# An antibody Fv on the helix and strand surface of a bacterial VWA domain-containing protein

## The covered surface

The binder, an antibody Fv, covers a largely nonpolar face of a bacterial VWA domain-containing protein. Helical residues such as Tyr53, Met64 and Ile85 lie beside the strand residues Tyr69 and Leu71, with charged Glu54 and Lys88 nearby.

Target sequence: MGENLEKKSRILVILSDGWEKGDVEMLKKQMIIFKKGFKKIIWLNPNLKYDNYEPLCMGMAAAMPYIDYFLPCHNLKNLEAFIEIIKKI

In the starting design, VH Ile28 and Leu31 lie against the target's C-terminal helix, VH Leu52 covers target Leu71 and Pro72, and VH Pro103 meets target Met64. VL Phe31 contacts target Tyr53 and Leu56, while VL Arg98 forms a salt bridge with target Glu54.

Starting VH and VL: VH: QVQLVQSGSEVKKPGASVKVSCKASGYIFELSPVSWVRQAPGQGLEWMGWILPATSETKYGNNLQGRVTVTTDTSTATAYMEVRSLTSDDTAVYYCARGANSPDYKYFDVWGQGTLVTVSS VL: DVVMTQSPLSLPVTLGQPASISCRSSQSLLFSGVFSFLNWFQQRPGQSPRRLIYKASNRASGVPDRFSGSGSGTTFTLKISRVEAEDVGIYYCMQHLRYPYTFGQGTKVEIK

Co-folded model of the target and the binder:
């Protein structure tokens, strides 16, 4: 995901079920860059349930401080609903 | 500013149901869970459940034997909590509270004013 | 269910003196080895609860610096460095790592 010149006006949406194989320090550095370049950062996890965070990895723990909204996204219907919600941001 | 404003106090007879509303303002309602917590007179706090308005996903506590239903109306930014088959043990102040936008930071950062539900014959 | 146990349950204190409240969980609240999912709340008489501390040690916005939290895993402490009259109320710890979310029994702080 690239940054853009309009950092105050843009919202970054990350659709991912984890960061299992990446370098944790690289992820942290990238999230710091994203935090500077975007108004809000939304992480949508297609497999996340709000029941428990037990299957979280070290990468997700490193990213959490930089995420404004961390939400489940179970299907296309949820994604369409989130598009309408994002317009409110 | 972020606010949660609840419906007024209620008096109910045993066996009835009660539905408490919680109107949110000052934030994007769909993106934060709403939790419900109750407090019997002179007692501590008991978590009853939550709902995420964006997906309608819910989770409930163990104590109310399926008698609780939480819902939302996103068009009015209002959460609802209903307790069925009331007994005198359900007499309590019922609170709504905003959950976290992030899983690690903002659990219960804003609370409603509370709604007293009294169950008596 | 994760059981949260507070001590003491009643805490009379003299104005200007420190106060300390303990909270113990029956299971570790440490997430990924990084932070503990433990909040502290204050409930003044007749009011809704107010969040004081999140992630065991972080003061919420607008909370005076005389409040501090410490601890990790299963044992946690809330401290008030100098108790003021407005600190009267009941203090609760709450865990939010595992469902159902659970609170301690509460600690009633009174001033003489």

Residues are numbered sequentially along each chain. All structures and outcomes here are computed, and no experiment stands behind them.

## CDR-H1 and the tip of CDR-H3

The first mutant carries VH Glu30Gly. In the starting design, Glu30 rests on target Ile85 and forms a salt bridge with target Lys88. The thing to know about Glu30Gly is that it is predicted to strengthen the interaction with the target, so it enters the parent sequence. Gly30 only grazes Ile85, and the salt bridge is gone. Nearby, VH Ile28 gains target Tyr69, Leu31 exchanges Ile89 for Leu71, and Leu52 gains Phe82. Removing the bulky, charged side chain probably lets these nonpolar neighbors settle closer.

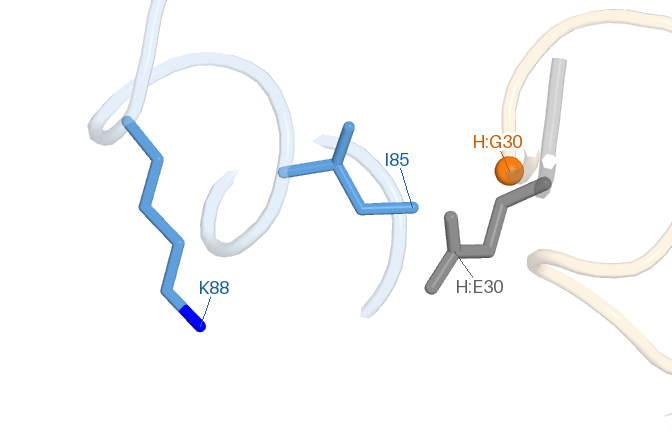
VH Glu30Gly, with the old side chain in gray, the new one in orange and target residues Ile85 and Lys88 in blue. In every panel, a dashed line is a polar contact in that particular model; a bond that most other predictions lack is treated as absent in the text.

The next mutant combines VH Pro103Lys + VL Tyr99Leu. Pro103 contacts target Tyr53 and Met64; Tyr99 contacts target Tyr50 and Asp51. The binder bearing both mutations is predicted to engage the target more tightly than the parent sequence does, and both are kept. The pose shifts. Lys103 forms a salt bridge with target Asp68 and a backbone-to-backbone hydrogen bond with Ile67, though it also sits near the like-charged Lys35. Leu99 retains only Asp51. The new pairing of opposite charges is a plausible source of the gain, but the two mutations are not separated.

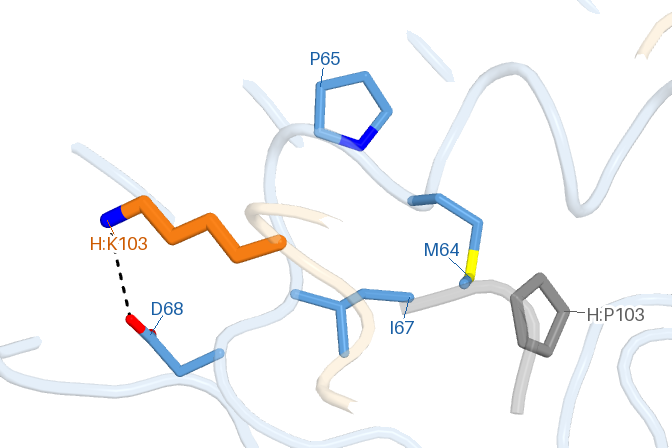
VH Pro103Lys near target residues Met64, Pro65, Ile67 and Asp68, with the old binder laid onto the new pose.

## CDR-H1 against the C-terminal helix

This mutant combines VH Ile28Gly + VH Tyr107His + VL Phe31Met. Ile28 lies against target Lys40, Tyr69 and Ile89, Phe31 touches target Pro55, and Tyr107 has no steady target contact. Binding after these mutations is predicted to be far worse than that of the parent sequence, which stays unchanged. The model does not place this binder reliably, so its new contacts cannot be read. Losing the nonpolar side chain at VH 28 may contribute, but no single mutation can be blamed.

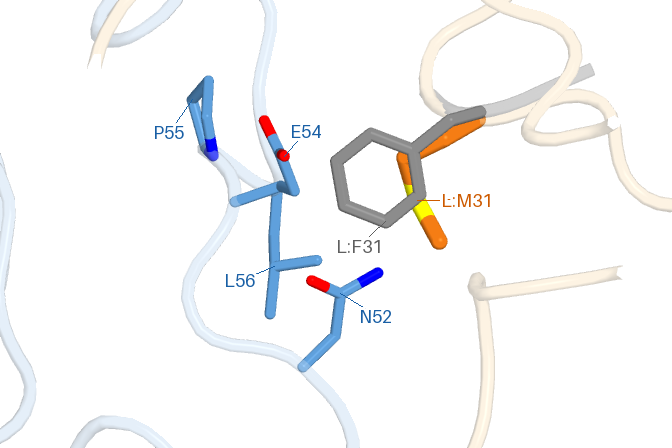
VL Phe31Met, with target residues Asn52, Glu54, Pro55 and Leu56.

VH Leu31Arg + VL Phe37Leu come next. Leu31 sits among target Tyr69, Leu71, Phe82 and Ile85; Phe37 makes no steady contact. The thing to know about this pair is that it is predicted to weaken the interaction with the target severely, and neither mutation is carried forward. Again the predicted placement is too uncertain to interpret. A positive charge is likely a poor match for the nonpolar surroundings of Leu31, although the pair was tested only together.

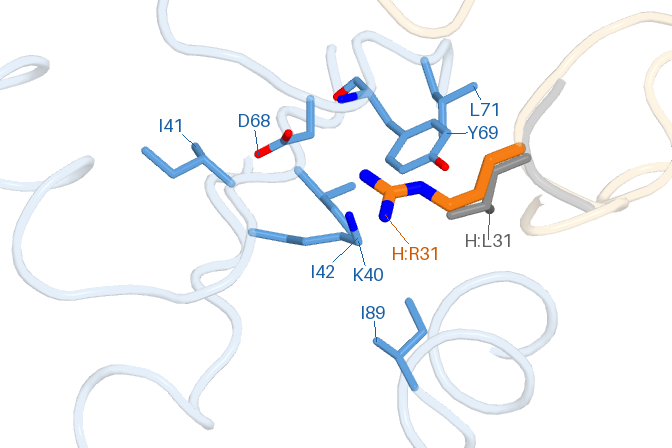
VH Leu31Arg laid onto the earlier design's pose, with target residues Lys40, Ile41, Ile42, Asp68, Tyr69, Leu71 and Ile89.

VH Leu31Ile alters the same position alone, starting from the same four target contacts. The binder bearing Leu31Ile is predicted to engage the target far less tightly than the parent sequence does, so Leu31 stays. No dependable contacts are available to explain this. Isoleucine matches leucine in size and polarity, so the difference may lie in shape: its side chain branches closer to the backbone.

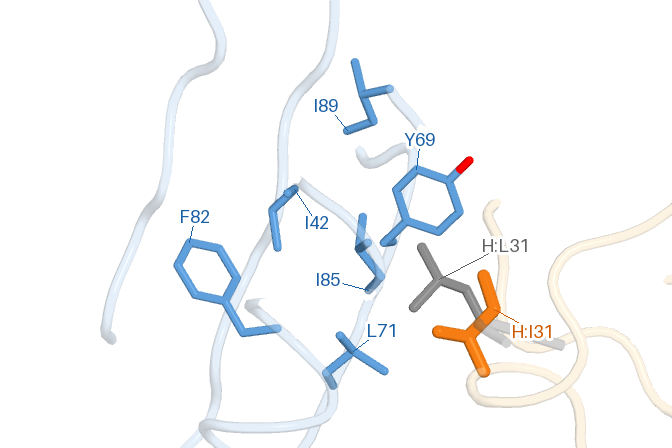
VH Leu31Ile, with target residues Ile42, Tyr69, Leu71, Phe82, Ile85 and Ile89.

VH Pro33Tyr is also a single mutation. Pro33 has no steady target contact. Binding after Pro33Tyr is predicted to be better than that of the parent sequence, and Tyr33 is kept. It lightly meets target Leu71 and Pro72, while VH Lys59 gains Tyr50 and VH Lys103 gains Ile67. The larger aromatic side chain probably helps cover this edge, though its own contacts are modest.

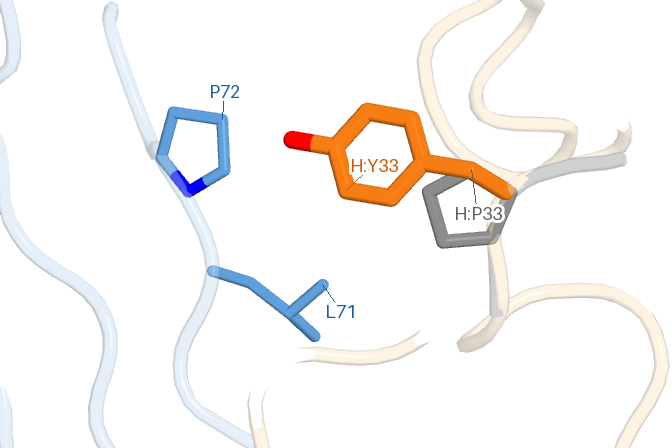
VH Pro33Tyr, with target residues Leu71 and Pro72.

## CDR-H2, CDR-L1 and the CDR-H3 tip

The next mutant joins VH Glu57Gly + VL Phe37Tyr. Glu57 has slight contact with target Tyr50, Pro72 and His74, and Phe37 has none that is steady. The thing to know about this pair is that it is predicted to leave the interaction with the target about unchanged; the parent sequence stays as it was. Gly57 loses its contacts, while Tyr37 reaches target Glu54. VH Lys103 gains Tyr66, but VH Trp50 loses Tyr53 and VH Lys59 loses Tyr50. These gains and losses may offset each other.

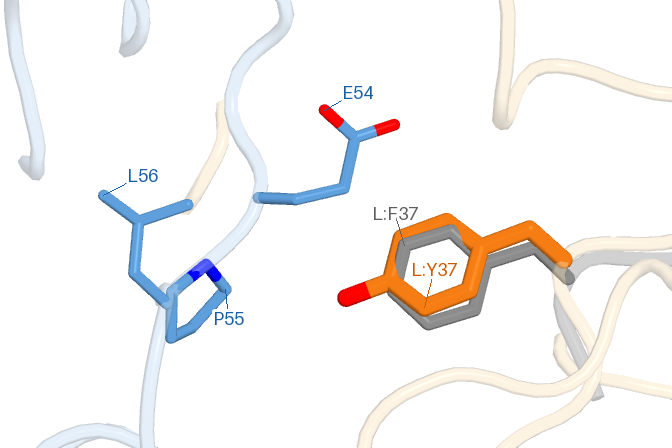
VL Phe37Tyr, with target residues Glu54, Pro55 and Leu56.

VH Asn101Met + VH Ser102Gly + VL Phe35Tyr follow. Asn101 touches target Phe70 and shares a backbone-to-backbone hydrogen bond with it. Ser102 lightly meets Met64, Ile67, Asp68 and Tyr69, and Phe35 contacts Ala61. The binder bearing the three mutations is predicted to engage the target more tightly than the parent sequence does, and all three are retained. Met101 keeps the backbone bond and now covers Tyr53, Met64 and Phe70. Gly102 loses only the light touch on Tyr69; Tyr35 loses its steady contact. Elsewhere, VH Tyr107 hydrogen-bonds to target Tyr53, VL Phe31 also reaches Tyr53, and VH Tyr33 gains Tyr50, while VH Trp50 loses Tyr53. Methionine's longer nonpolar side chain probably suits this patch, but the mutations are not isolated.

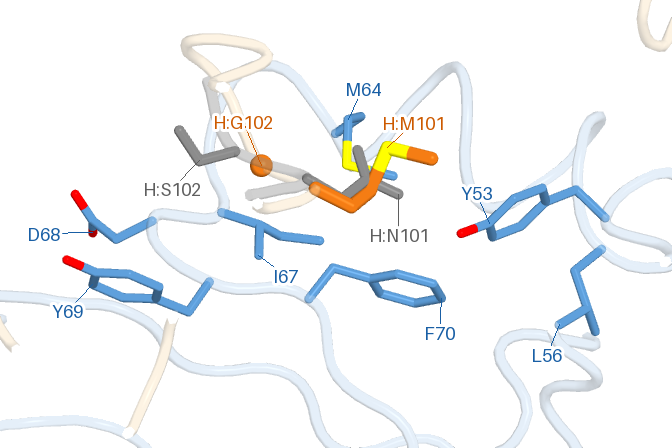
VH Asn101Met and Ser102Gly, with target residues Tyr53, Leu56, Met64, Ile67, Asp68, Tyr69 and Phe70.

## CDR-H1 and CDR-H2 across the helix and strand

This mutant carries VH Gly30Leu + VH Leu31Val + VH Gly102Asp. Gly30 grazes target Ile85, Leu31 still fills its four-residue site, and Gly102 lightly meets Met64, Ile67 and Asp68. Binding after these mutations is predicted to be far worse than that of the parent sequence, and none is kept. The pose shifts. Leu30 gains Glu84 and fuller contact with Ile85, but Val31 retains only Tyr69 and Ile85. Asp102 keeps the same light contacts. VH Ile28 exchanges Lys40 and Ile89 for Lys88, VH Tyr33 loses Tyr50, and VL Phe31 gains Ala61. Valine's smaller side chain may leave the Leu71 and Phe82 side underfilled, though the combination hides each share.

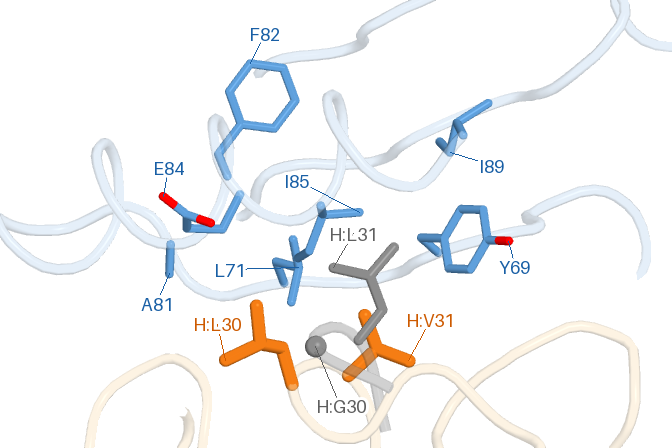
VH Leu31Val and Gly30Leu, with target residues Tyr69, Leu71, Ala81, Phe82, Glu84, Ile85 and Ile89.

VH Thr55Tyr + VH Glu57Val + VH Tyr105Leu come next. Thr55 contacts target Asn78 and Phe82, Glu57 contacts and hydrogen-bonds to Tyr50, and Tyr105 grazes Met64. The thing to know about this trio is that it is predicted to leave the interaction with the target much as before, so the parent sequence is unchanged. Tyr55 covers Tyr50, Pro72, Asn78 and Ala81, and its side chain hydrogen-bonds to the backbone of Pro72. Val57 keeps Tyr50 without the hydrogen bond, and Leu105 has no steady contact. The backbones of VH Ile28 and Lys103 gain hydrogen bonds to Tyr69 and Met64, respectively. Against this, VH Leu52 and Ala54 lose Phe82, and VH Tyr33 loses Tyr50. The larger Tyr55 probably trades one set of contacts for another.

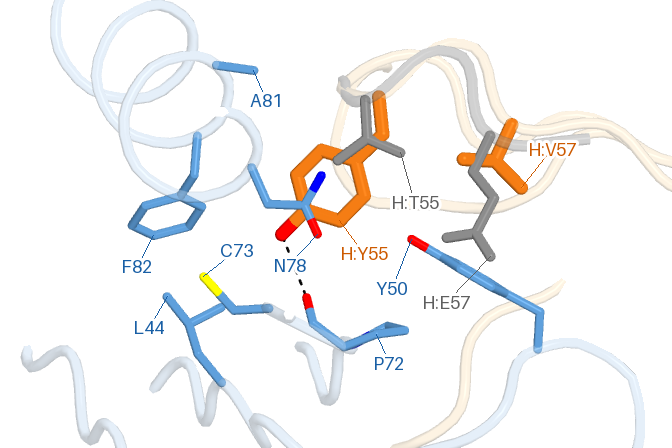
VH Thr55Tyr and Glu57Val, with target residues Leu44, Tyr50, Pro72, Cys73, Asn78, Ala81 and Phe82.

## CDR-H3 and CDR-L1 over the central patch

VH Ala100Val + VH Tyr105Phe + VL Ser32Gly form the next mutant. Ala100 has no steady target contact, Tyr105 grazes Met64, and Ser32 lightly touches Cys57 and Met58. The binder bearing these mutations is predicted to engage the target more tightly than the parent sequence does, and all three are kept. Val100 now rests against Tyr69 and Leu71. Phe105 has no steady contact, and Gly32 adds a light touch on Ala61. VH Lys103 gains Tyr66, VL Phe31 gains Met60 and Ala61, and VH Ile28 loses Lys40. Valine's added nonpolar bulk is a likely contributor, not a proven one.

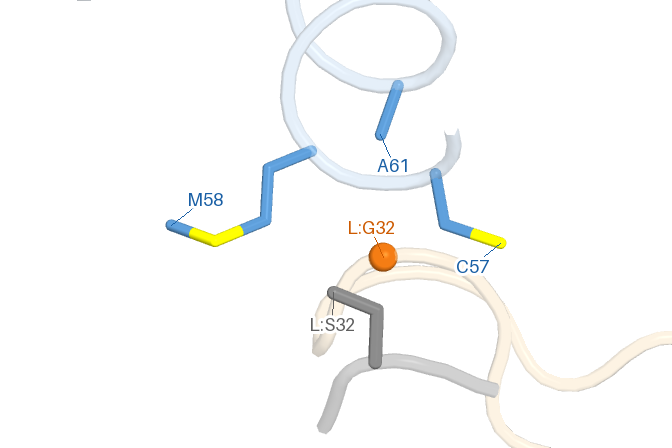
VL Ser32Gly, with target residues Cys57, Met58 and Ala61.

The next mutant combines VH Met101Ser + VH Gly102Ser + VH Lys103Pro. Met101 covers target Met60, Met64 and Phe70, with a backbone-to-backbone bond to Phe70. Gly102 has light contacts, and Lys103 spans Pro65 to Asp68, with its salt bridge to Asp68 and backbone bond to Ile67. Binding after these mutations is predicted to be worse than that of the parent sequence, which is retained. Ser101 keeps only the backbone bond. The Ser102 side chain hydrogen-bonds to the backbone of Ile67, and Pro103 touches Met64 but loses the other contacts of Lys103. VL Tyr35 gains Pro65, while VH Val100 loses Leu71 and VL Phe31 loses Met60. Losing both nonpolar cover and the charge pair is the likely reason.

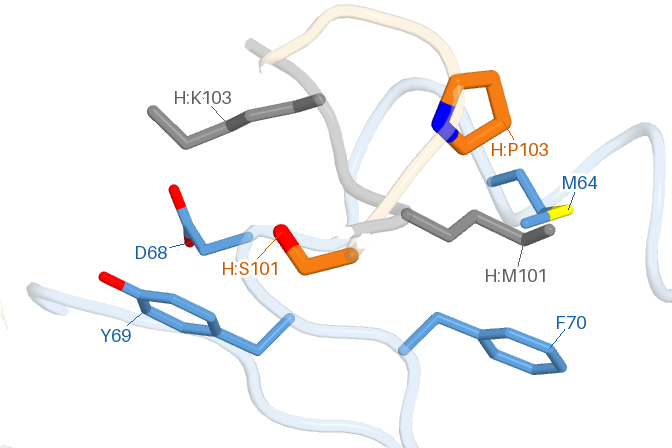
VH Lys103Pro and Met101Ser near target residues Met64, Asp68, Tyr69 and Phe70, with the old binder laid onto the new pose.

VL Phe31Tyr is tested alone. Phe31 contacts target Tyr53, Cys57, Met60, Ala61 and Met64. The thing to know about Phe31Tyr is that it is predicted to leave the interaction with the target about the same, and Phe31 stays. Tyr31 steadily contacts only Leu56. The contact loss does not explain the even result, though the aromatic ring is preserved.

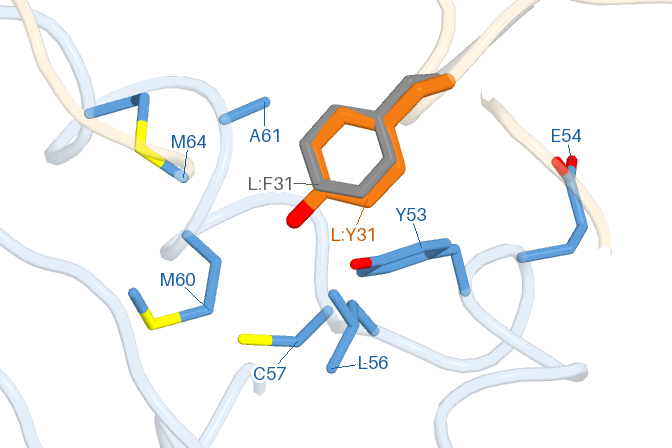
VL Phe31Tyr, with target residues Tyr53, Glu54, Leu56, Cys57, Met60, Ala61 and Met64.

## CDR-H1 and the loop ends

VH Leu31Met returns to the site formed by target Tyr69, Leu71, Phe82 and Ile85. The binder bearing Leu31Met is predicted to engage the target about as tightly as the parent sequence does, so the parent is unchanged. Met31 gains Ile42 but loses Phe82, as does VH Leu52. Methionine is also nonpolar and similar in size, which probably explains the tolerance.

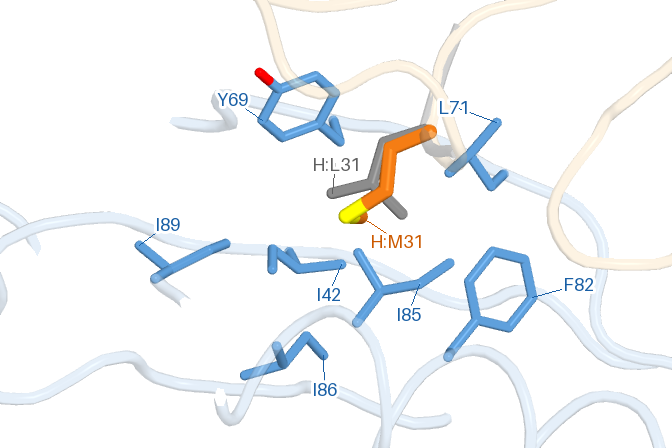
VH Leu31Met, with target residues Ile42, Tyr69, Leu71, Phe82, Ile85, Ile86 and Ile89.

VH Ile28Val + VH Leu31Ile are then combined. Ile28 contacts target Tyr69 and Ile89; Leu31 has its usual four partners. Binding after the pair is predicted to be worse than that of the parent sequence, and neither mutation is kept. Val28 loses Tyr69, whereas Ile31 keeps all four contacts. VH Val100 loses Leu71, and VH Lys103 loses Tyr66. The smaller valine may cover less surface, but the pair does not isolate its effect.

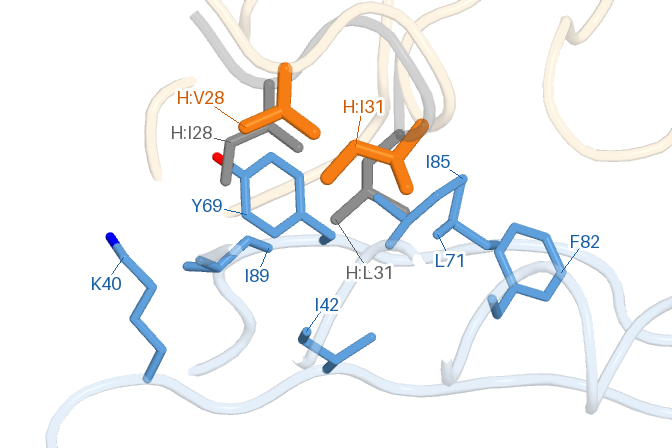
VH Leu31Ile and Ile28Val, with target residues Lys40, Ile42, Tyr69, Leu71, Phe82, Ile85 and Ile89.

VH Val100Tyr + VL Gly32Asp pair the two loops. Val100 contacts target Tyr69 and Leu71, while Gly32 lightly touches Cys57, Met58 and Ala61. The thing to know about this pair is that it is predicted to leave the interaction with the target nearly unchanged; the parent sequence stands. Tyr100 keeps only Tyr69. Asp32 contacts Met58, Gly59 and Ala61, and its side chain hydrogen-bonds to the backbone of Gly59, Met60 and Ala61. VL Val34 gains Ala61, but VL Phe31 loses it, and VH Lys103 no longer lies against Tyr66 or Asp68. The new polar contacts may be offset by these losses.

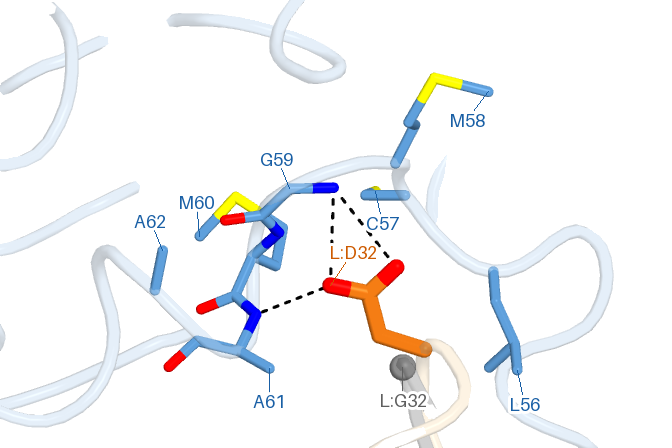
VL Gly32Asp, with target residues Leu56, Cys57, Met58, Gly59, Met60, Ala61 and Ala62.

## The final interface and what this target wants

The best design is the parent sequence carrying VH Glu30Gly, Pro33Tyr, Ala100Val, Asn101Met, Ser102Gly, Pro103Lys and Tyr105Phe, with VL Ser32Gly, Phe35Tyr and Tyr99Leu. It is predicted to bind far better than the starting design.

Final VH and VL: VH: QVQLVQSGSEVKKPGASVKVSCKASGYIFGLSYVSWVRQAPGQGLEWMGWILPATSETKYGNNLQGRVTVTTDTSTATAYMEVRSLTSDDTAVYYCARGVMGKDFKYFDVWGQGTLVTVSS VL: DVVMTQSPLSLPVTLGQPASISCRSSQSLLFGGVYSFLNWFQQRPGQSPRRLIYKASNRASGVPDRFSGSGSGTTFTLKISRVEAEDVGIYYCMQHLRLPYTFGQGTKVEIK

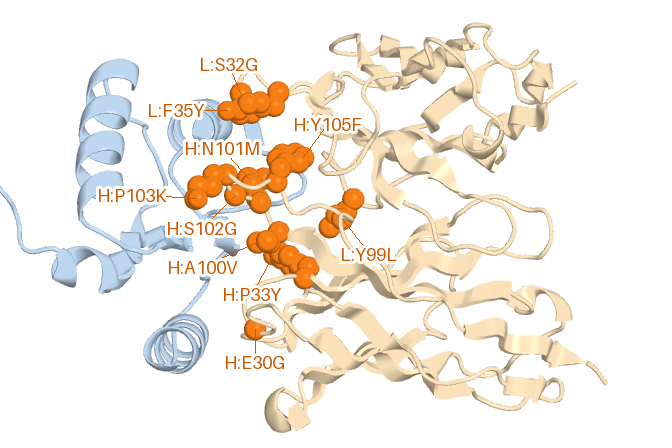
The whole final complex, with the target in pale blue, the binder in pale orange and the side chains that differ from the start as orange spheres.

The predictions favor a nonpolar core at VH 31, where leucine works and methionine is tolerated. Isoleucine does poorly there even alone; valine and arginine appear only in losing combinations. Isoleucine at VH 28 belongs to the same core, although its replacements were never tested alone. Glycine at VH 30 is favored over glutamate, and tyrosine at VH 33 over proline, each on the evidence of a single mutation.

In CDR-H3, the predictions support nonpolar side chains at VH 100 and 101 and a lysine at VH 103 facing target Asp68. Because these changes came in groups, their separate contributions remain uncertain. An aromatic residue suits VL 31, where phenylalanine and tyrosine perform alike. VH 55 and 57 and VL 32 look more permissive, within the combinations tried.

What to avoid is charge or a poorly fitting shape at VH 31, and giving up the nonpolar cover and charge pairing of CDR-H3 together. A longer contact list is not enough: some mutants gain contacts without any predicted benefit, and others lose them without predicted harm.